Mutations in a minibinder against a Halopelagius output domain

The target is the halobacterial output domain-containing protein from Halopelagius.

Target sequence: MNSPNENSNYRPSVAVVEHVAEHLDSDPLALKPLSNAIDPDVLDTFAETGSVAPDSELRFSYLGCDVVVFGDGRVQLSQADDAGDSSDRDE

Starting minibinder: GIYNPGKIELNLPLSKDAIPKAILEKGIFTFYAKYKDKEEIGVFDLEKDPSLTIEFGGITLRIYKSPYIFKNPTKILKIFIKFAKKLKKLIN

Computed backbone of the complex, before any changes:
């Protein structure tokens, strides 16, 4: 509907790797495998359309990042060494 | 070895009265589910226990130790997600 992640090719497992790589300023292909932390198929099954409520949460740690995947497929890094980037105003 | 992910938490609000939760940590799967006046708490040690059986809300969840789960314990979470989907059908 109005979700920013309503792409038919969207895979939460891929999004997790991309978010963590961006946070670590690293190439996604150079990261240790996500499967060491969680089965990527579990993430994709969890966030499958119509599977669970949109506000459902799957929380895990991957490469020192605290990751939250929501039932609607959104990915959020909930813990960062520097969460206070106050110089970037968006509104 | 590499089978030792950190703590994984799963919260599956199905309604205001049915919020199954699961935690997988160090090869131990725990879950909590409440529906109507019934409450179920379970613990499944993937190394020591041969199986886990839960009867809740008229639905039976059975999890057996298998080579597939043993190699990647997080697979058990997929089974629990499917169980929560069955509970959702009961709740409306």
């Amino acid at each position: 509907m109005n979700s920013p992640n309503e792409n038919s090719n969207y895979r939460p497992s891929v999004a997790v790797v991309e978010h963590v790589a961006e946070h670590l300023d690293s190439d996604p292909l150079a990261l240790k495998p996500l499967s060491n932390a969680i089965d990527p198929d579990v993430l994709d099954t969890f966030a499958e359309t119509g599977s669970v409520a949109p506000d459902s949460e799957l929380r895990f740690s991957y490469l020192g990042c605290d990751v939250v995947v929501f039932g609607d497929g959104r990915v959020q890094l909930s813990q960062a060494d520097d969460a206070g980037d106050s110089s970037d105003r968006d509104e | 070895g590499i089978y030792n992910p950190g703590k994984i938490e799963l919260n599956l609000p199905l309604s205001k009265d049915a919020i199954p939760k699961a935690i997988l940590e160090k090869g131990i799967f725990t879950f909590y589910a409440k529906y109507k006046d019934k409450e179920e708490i379970g613990v499944f040690d993937l190394e020591k226990d041969p199986s886990l059986t839960i009867e809740f809300g008229g639905i039976t969840l059975r999890i057996y130790k298998s080579p597939y789960i043993f190699k990647n314990p997080t697979k058990i979470l997929k089974i629990f997600i499917k169980f929560a989907k069955k509970l959702k059908k009961l709740i409306n």

All structures here are computed, and every effect on binding is a judgment of a predicted interface rather than a measurement.

1. Binder Glu9 goes to Met and Thr74 to Val in the starting sequence, which is the first template (the best design so far). Strand residue Glu9 pairs backbone to backbone with target Arg59, while helical Thr74 touches target Ile38 and hydrogen-bonds to the Asp39 backbone. Predicted target engagement falls far below the template's. No reliable binding mode emerges. Valine lacks threonine's hydroxyl, a possible cause, but either mutation could be responsible.

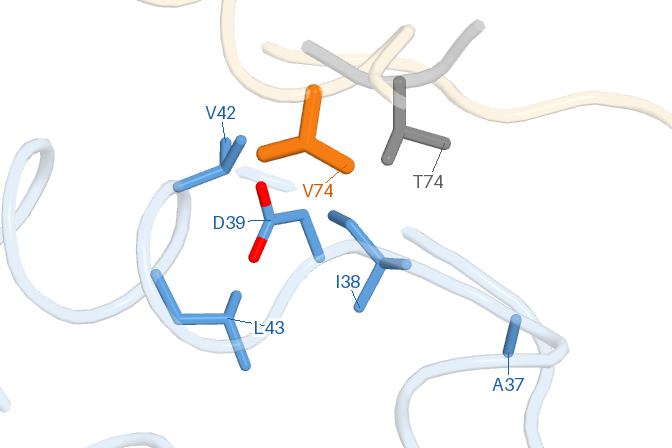
Thr74 to Val, overlaid on the template's pose near target Ile38 and Asp39, with the old side chain gray, the new one orange and target residues blue. Here and below, any dashes link polar atoms that lie close in one sampled model; the discussion ignores those that don't recur across predictions.

2. Glu9 goes to Ala and Leu12 to Ala. In the same strand as Glu9, Leu12 rests against target Phe46 and Val52. Introduced into the binder, the pair severely compromises predicted affinity. The complex cannot be placed with confidence. Alanine is probably too short to cover that hydrophobic patch, though position 9 may contribute too.

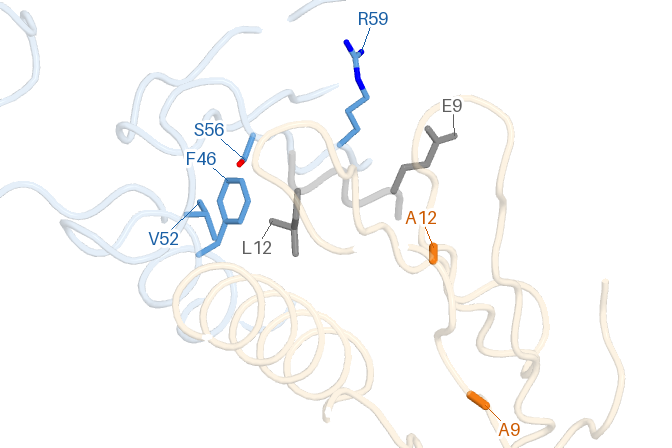
Leu12 to Ala and Glu9 to Ala, overlaid on the template's pose with target Phe46, Val52 and Arg59.

3. Lys78 goes to His and Lys85 to Tyr in the interface helix. Lys78 forms a salt bridge with target Asp41 and touches Thr45, and Lys85 hydrogen-bonds to target Ser51. With the template as the baseline, the mutations lower predicted affinity. The pose becomes uncertain. Histidine, shorter and mostly neutral, may forfeit the salt bridge, or tyrosine may fit poorly beside Ser51.

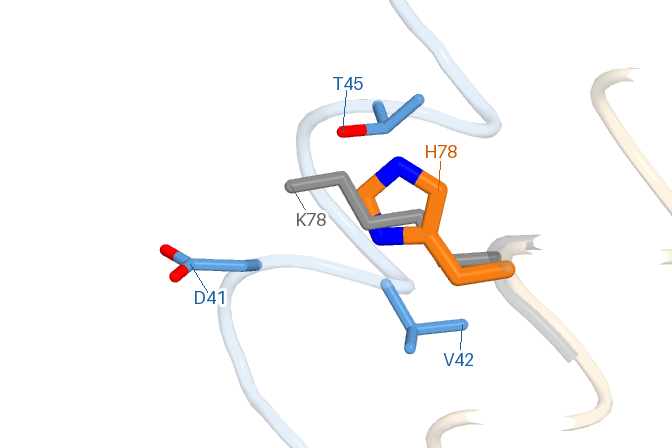
Lys78 to His, with target Asp41, Val42 and Thr45.

4. Ile8 goes to Glu and Leu12 to Lys. These strand residues lie against target Ile38 and Phe60, and Phe46 and Val52, respectively. The computed effect on engagement is a large reduction, leaving no dependable pose. Both mutations put charge against nonpolar surface, where shedding water is likely to be costly.

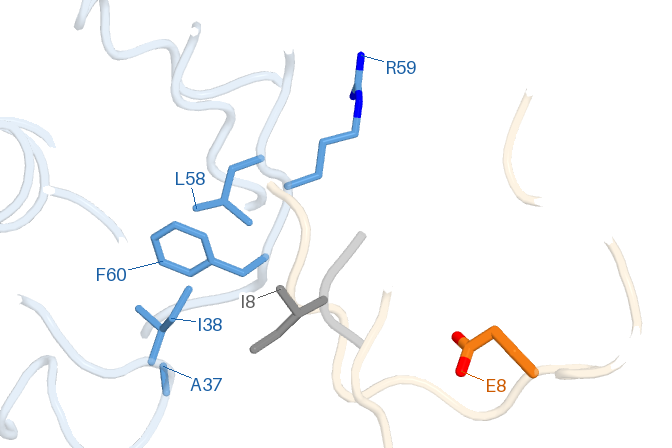
Ile8 to Glu, overlaid on the template's pose near target Ile38 and Phe60.

5. Ile8 goes to Asp, and helical Leu77, which only grazes target Val42, goes to Ile. Together they give a much weaker predicted affinity, with no settled binding mode. A carboxylate facing target Ile38 and Phe60 is again a plausible culprit, although the branched isoleucine could also disturb the helix.

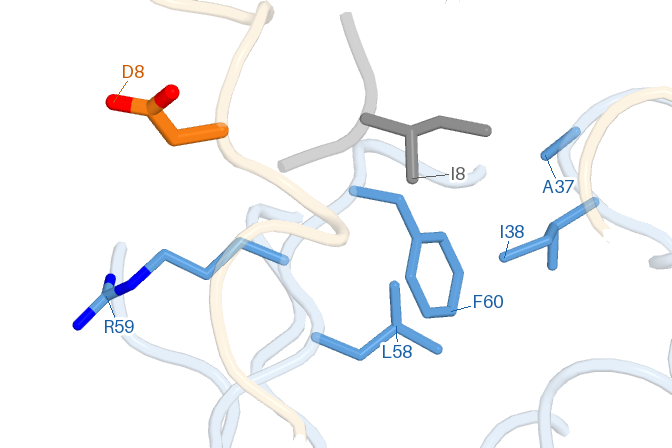
Ile8 to Asp, overlaid on the template's pose near target Ile38 and Phe60.

6. Leu90 goes to Phe near the end of the interface helix, where it has no consistent contact with the target. Against the template, this mutation sharply lowers predicted affinity, and the pose is unresolved. Contacts do not explain the loss; the larger ring may upset the binder's own packing.

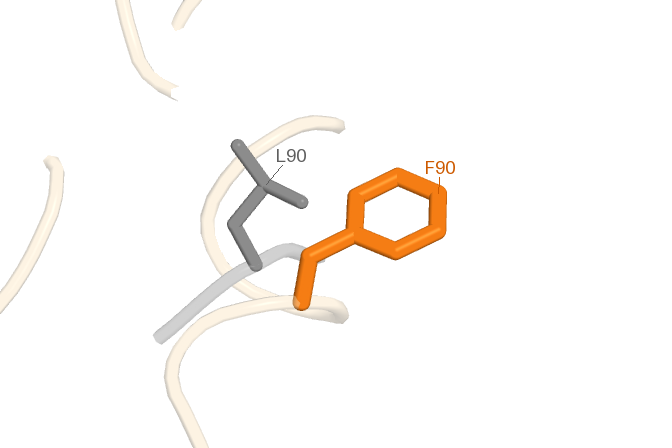
Leu90 to Phe, overlaid on the template's pose, with no target residue close enough to draw.

7. Gly57 goes to Leu in a binder loop that makes no steady target contact. Predicted engagement improves, and this design becomes the template. Leu57 also stays clear of the target, so any benefit is presumably indirect, perhaps through a less flexible loop.

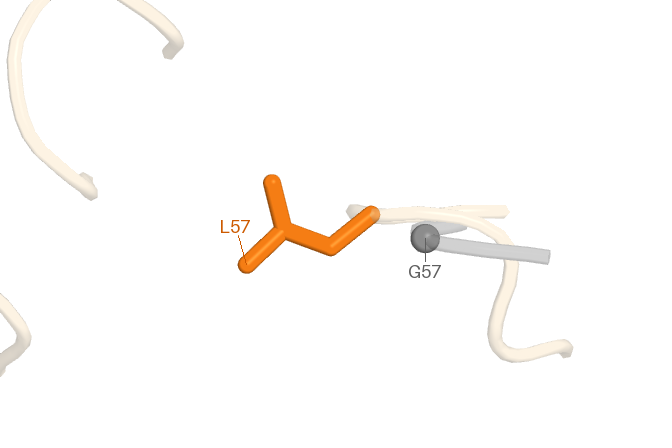
Gly57 to Leu, with no target residue close enough to draw.

8. Lys71 goes to Gln in a binder helix, away from regular target contact. With this mutation, predicted affinity is conserved, and the template is retained. Glutamine makes no steady contact either, suggesting that the charge here matters little.

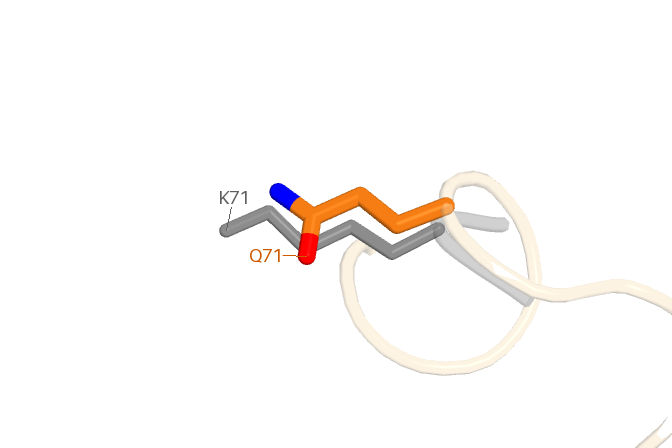
Lys71 to Gln, with no target residue within drawing range.

9. Glu9, the backbone partner of target Arg59, goes to Asn. Relative to the template, predicted affinity drops steeply. No trustworthy pose remains, so this position alone can undo the modelled complex. Backbone pairing needs no particular side-chain group, but asparagine is a poor strand former and may distort the geometry.

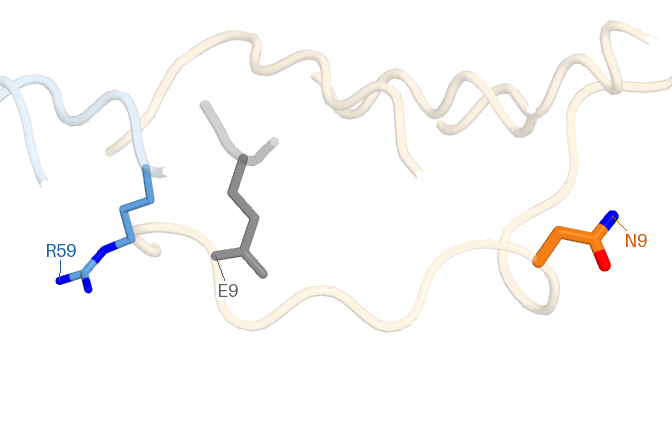
Glu9 to Asn, overlaid on the template's pose beside target Arg59.

10. Asn72 goes to Glu and Lys75 to Gln. Loop residue Asn72 brushes target Asp39, with which helical Lys75 forms a salt bridge. Computed engagement is comparable to the template's, and neither mutation is kept. Gln75 hydrogen-bonds to Asp39, while Glu72 brings a like charge near it. A neutral polar partner therefore seems adequate for this aspartate.

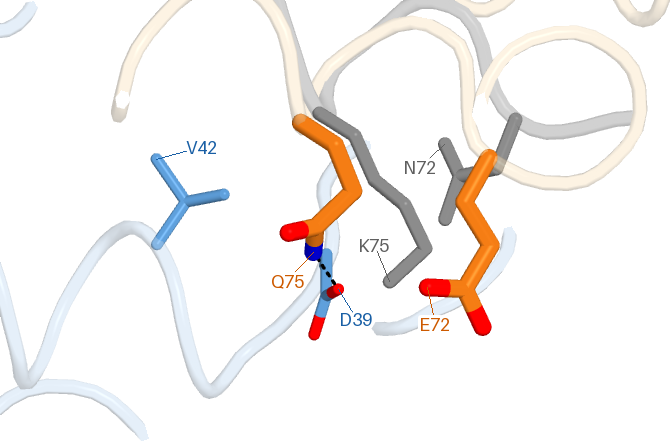
Lys75 to Gln and Asn72 to Glu, with target Asp39 and Val42.

11. Leu12 goes to Ile and Pro20 to Ala. Leu12 covers target Phe46 and Val52, whereas Pro20, in a second strand, has no lasting target contact. Introduced together, they improve predicted affinity, and both enter the template. Ile12 keeps both contacts and adds target Ser56, Ala20 remains off the interface, and binder Tyr3 now meets target Asn36. Isoleucine is hydrophobic and favors strands, while removing proline may ease the fold; the credit cannot be divided.

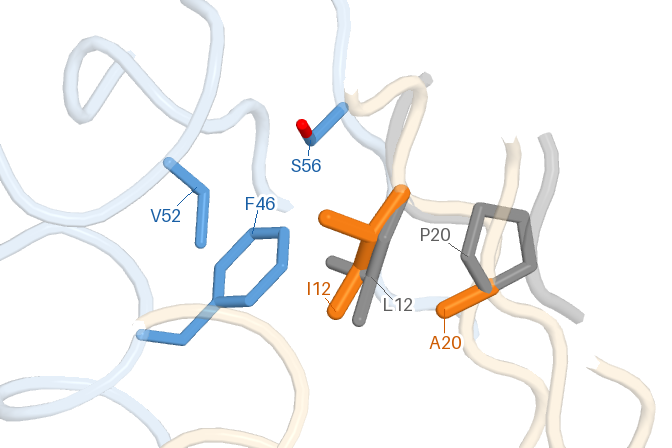
Leu12 to Ile and Pro20 to Ala, with target Phe46, Val52 and Ser56.

12. Phe70 goes to Lys at a helical position without steady target contact. The mutation keeps predicted affinity at the template's level and is not adopted. Lys70 does not engage the target either, which probably explains why so marked a chemical change is tolerated.

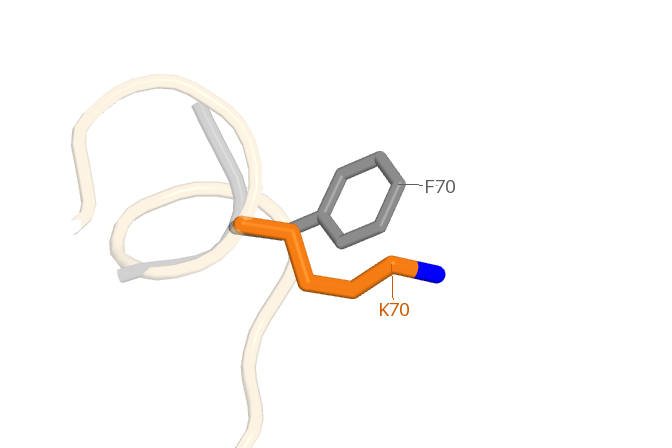
Phe70 to Lys, with no target residue near enough to show.

13. Leu10 goes to Lys and Lys88 to Ala. Strand residue Leu10 sits against target Phe46 and Leu58, while helical Lys88 only skims the target loop from Gly50 to Ala53. Predicted engagement is greatly reduced, and no convincing pose is found. Burying a charge at position 10 is the likelier cause, given how lightly Lys88 touches.

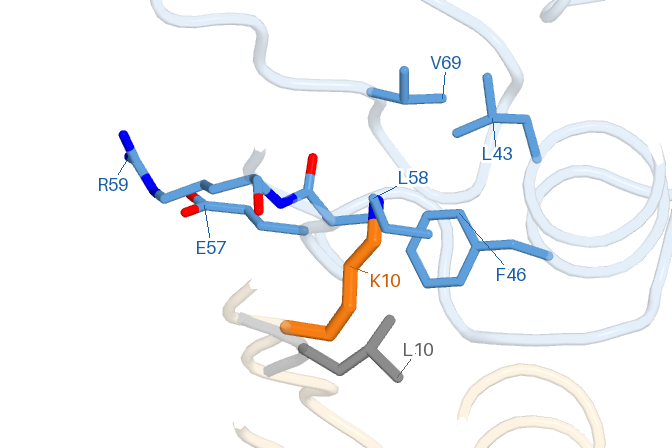
Leu10 to Lys, overlaid on the template's pose near target Phe46 and Leu58.

14. Lys71, still without regular target contact, goes to Gln again, now in the template carrying Ile12 and Ala20. The resulting design has essentially the same predicted affinity, and the template stands. Gln71 again stays off the interface, consistent with a permissive position.

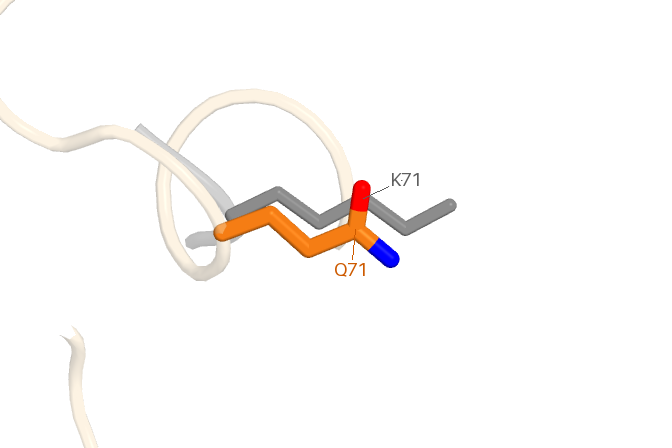
Lys71 to Gln, with no target residue close enough to draw.

15. Ile8 goes to Tyr and Lys88 to Gln. Ile8 contacts target Ile38 and Phe60, and Lys88 lightly touches the loop around target Ser51. The pair holds predicted affinity at baseline and is not carried forward. Tyr8 keeps both contacts, touches target Ala37 and hydrogen-bonds to its backbone. Gln88 bonds to the Ser51 backbone, and binder Asn4 reaches Ala37. Unlike the acids, an aromatic ring seems to supply the nonpolar surface needed at position 8, yet the added contacts bring no clear gain.

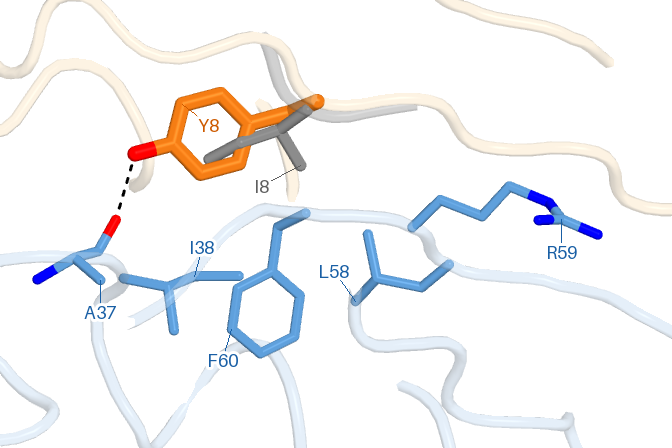
Ile8 to Tyr, with target Ala37, Ile38 and Phe60.

16. Glu9 goes to Lys and Lys88 to Gly, altering the backbone partner of target Arg59 and the light contact with the Ser51 loop. Predicted engagement is comparable to the template's, which is retained. Lys9 preserves the backbone pairing, Gly88 has no steady contact, and binder Tyr3 loses target Asn36. Tolerance of the charge reversal suggests that position 9 depends more on strand geometry than on attraction to Arg59.

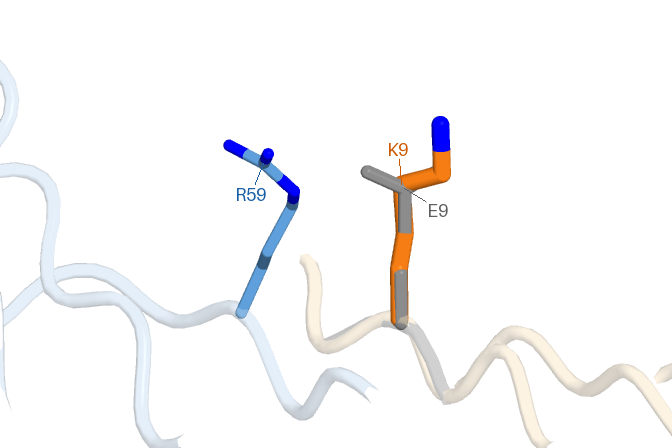
Glu9 to Lys, beside target Arg59.

The best design overall is design 11, which carries Gly57 to Leu, Leu12 to Ile and Pro20 to Ala. Its interface is modelled with confidence, and its predicted binding is far better than the starting sequence's.

Final sequence: GIYNPGKIELNIPLSKDAIAKAILEKGIFTFYAKYKDKEEIGVFDLEKDPSLTIEFLGITLRIYKSPYIFKNPTKILKIFIKFAKKLKKLIN

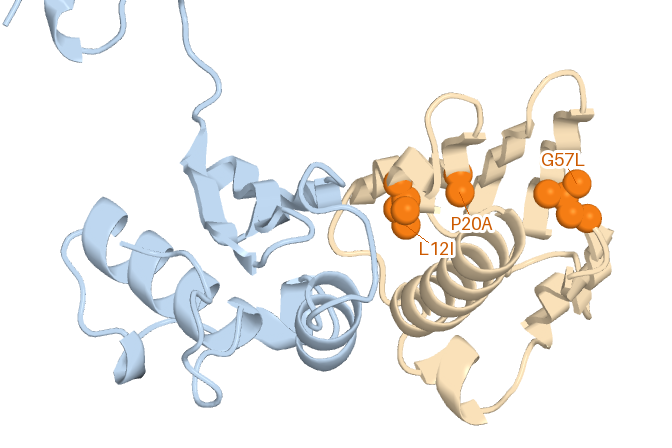
The final complex, with the target pale blue, the binder pale orange and side chains that differ from the start as orange spheres.

The predictions favor a binder strand that pairs through positions 9 and 11 with the backbone of target Arg59 and Glu57. Position 9 accepts long, charged Glu or Lys, but not Asn. The strand's other side chains should cover hydrophobic target surface: Ile or Tyr at 8 against Ile38 and Phe60, Leu at 10 against Phe46 and Leu58, and Ile or Leu at 12 against Phe46 and Val52. Charge at these three positions, or Ala at 12, appears only in designs predicted to bind far more weakly, though always alongside a second mutation.

In the binder's helix, the favored arrangement keeps Thr74 at target Ile38 and Asp39, Lys or Gln at 75 for Asp39, Leu77 on Val42, Lys78 paired with Asp41, Ile81 on Phe46 and Lys85 at Ser51. Positions 70, 71 and 88 appear tolerant. Away from the interface, the predictions favor Leu at 57, accept Ala at 20 together with Ile12, and strongly disfavor Phe at 90.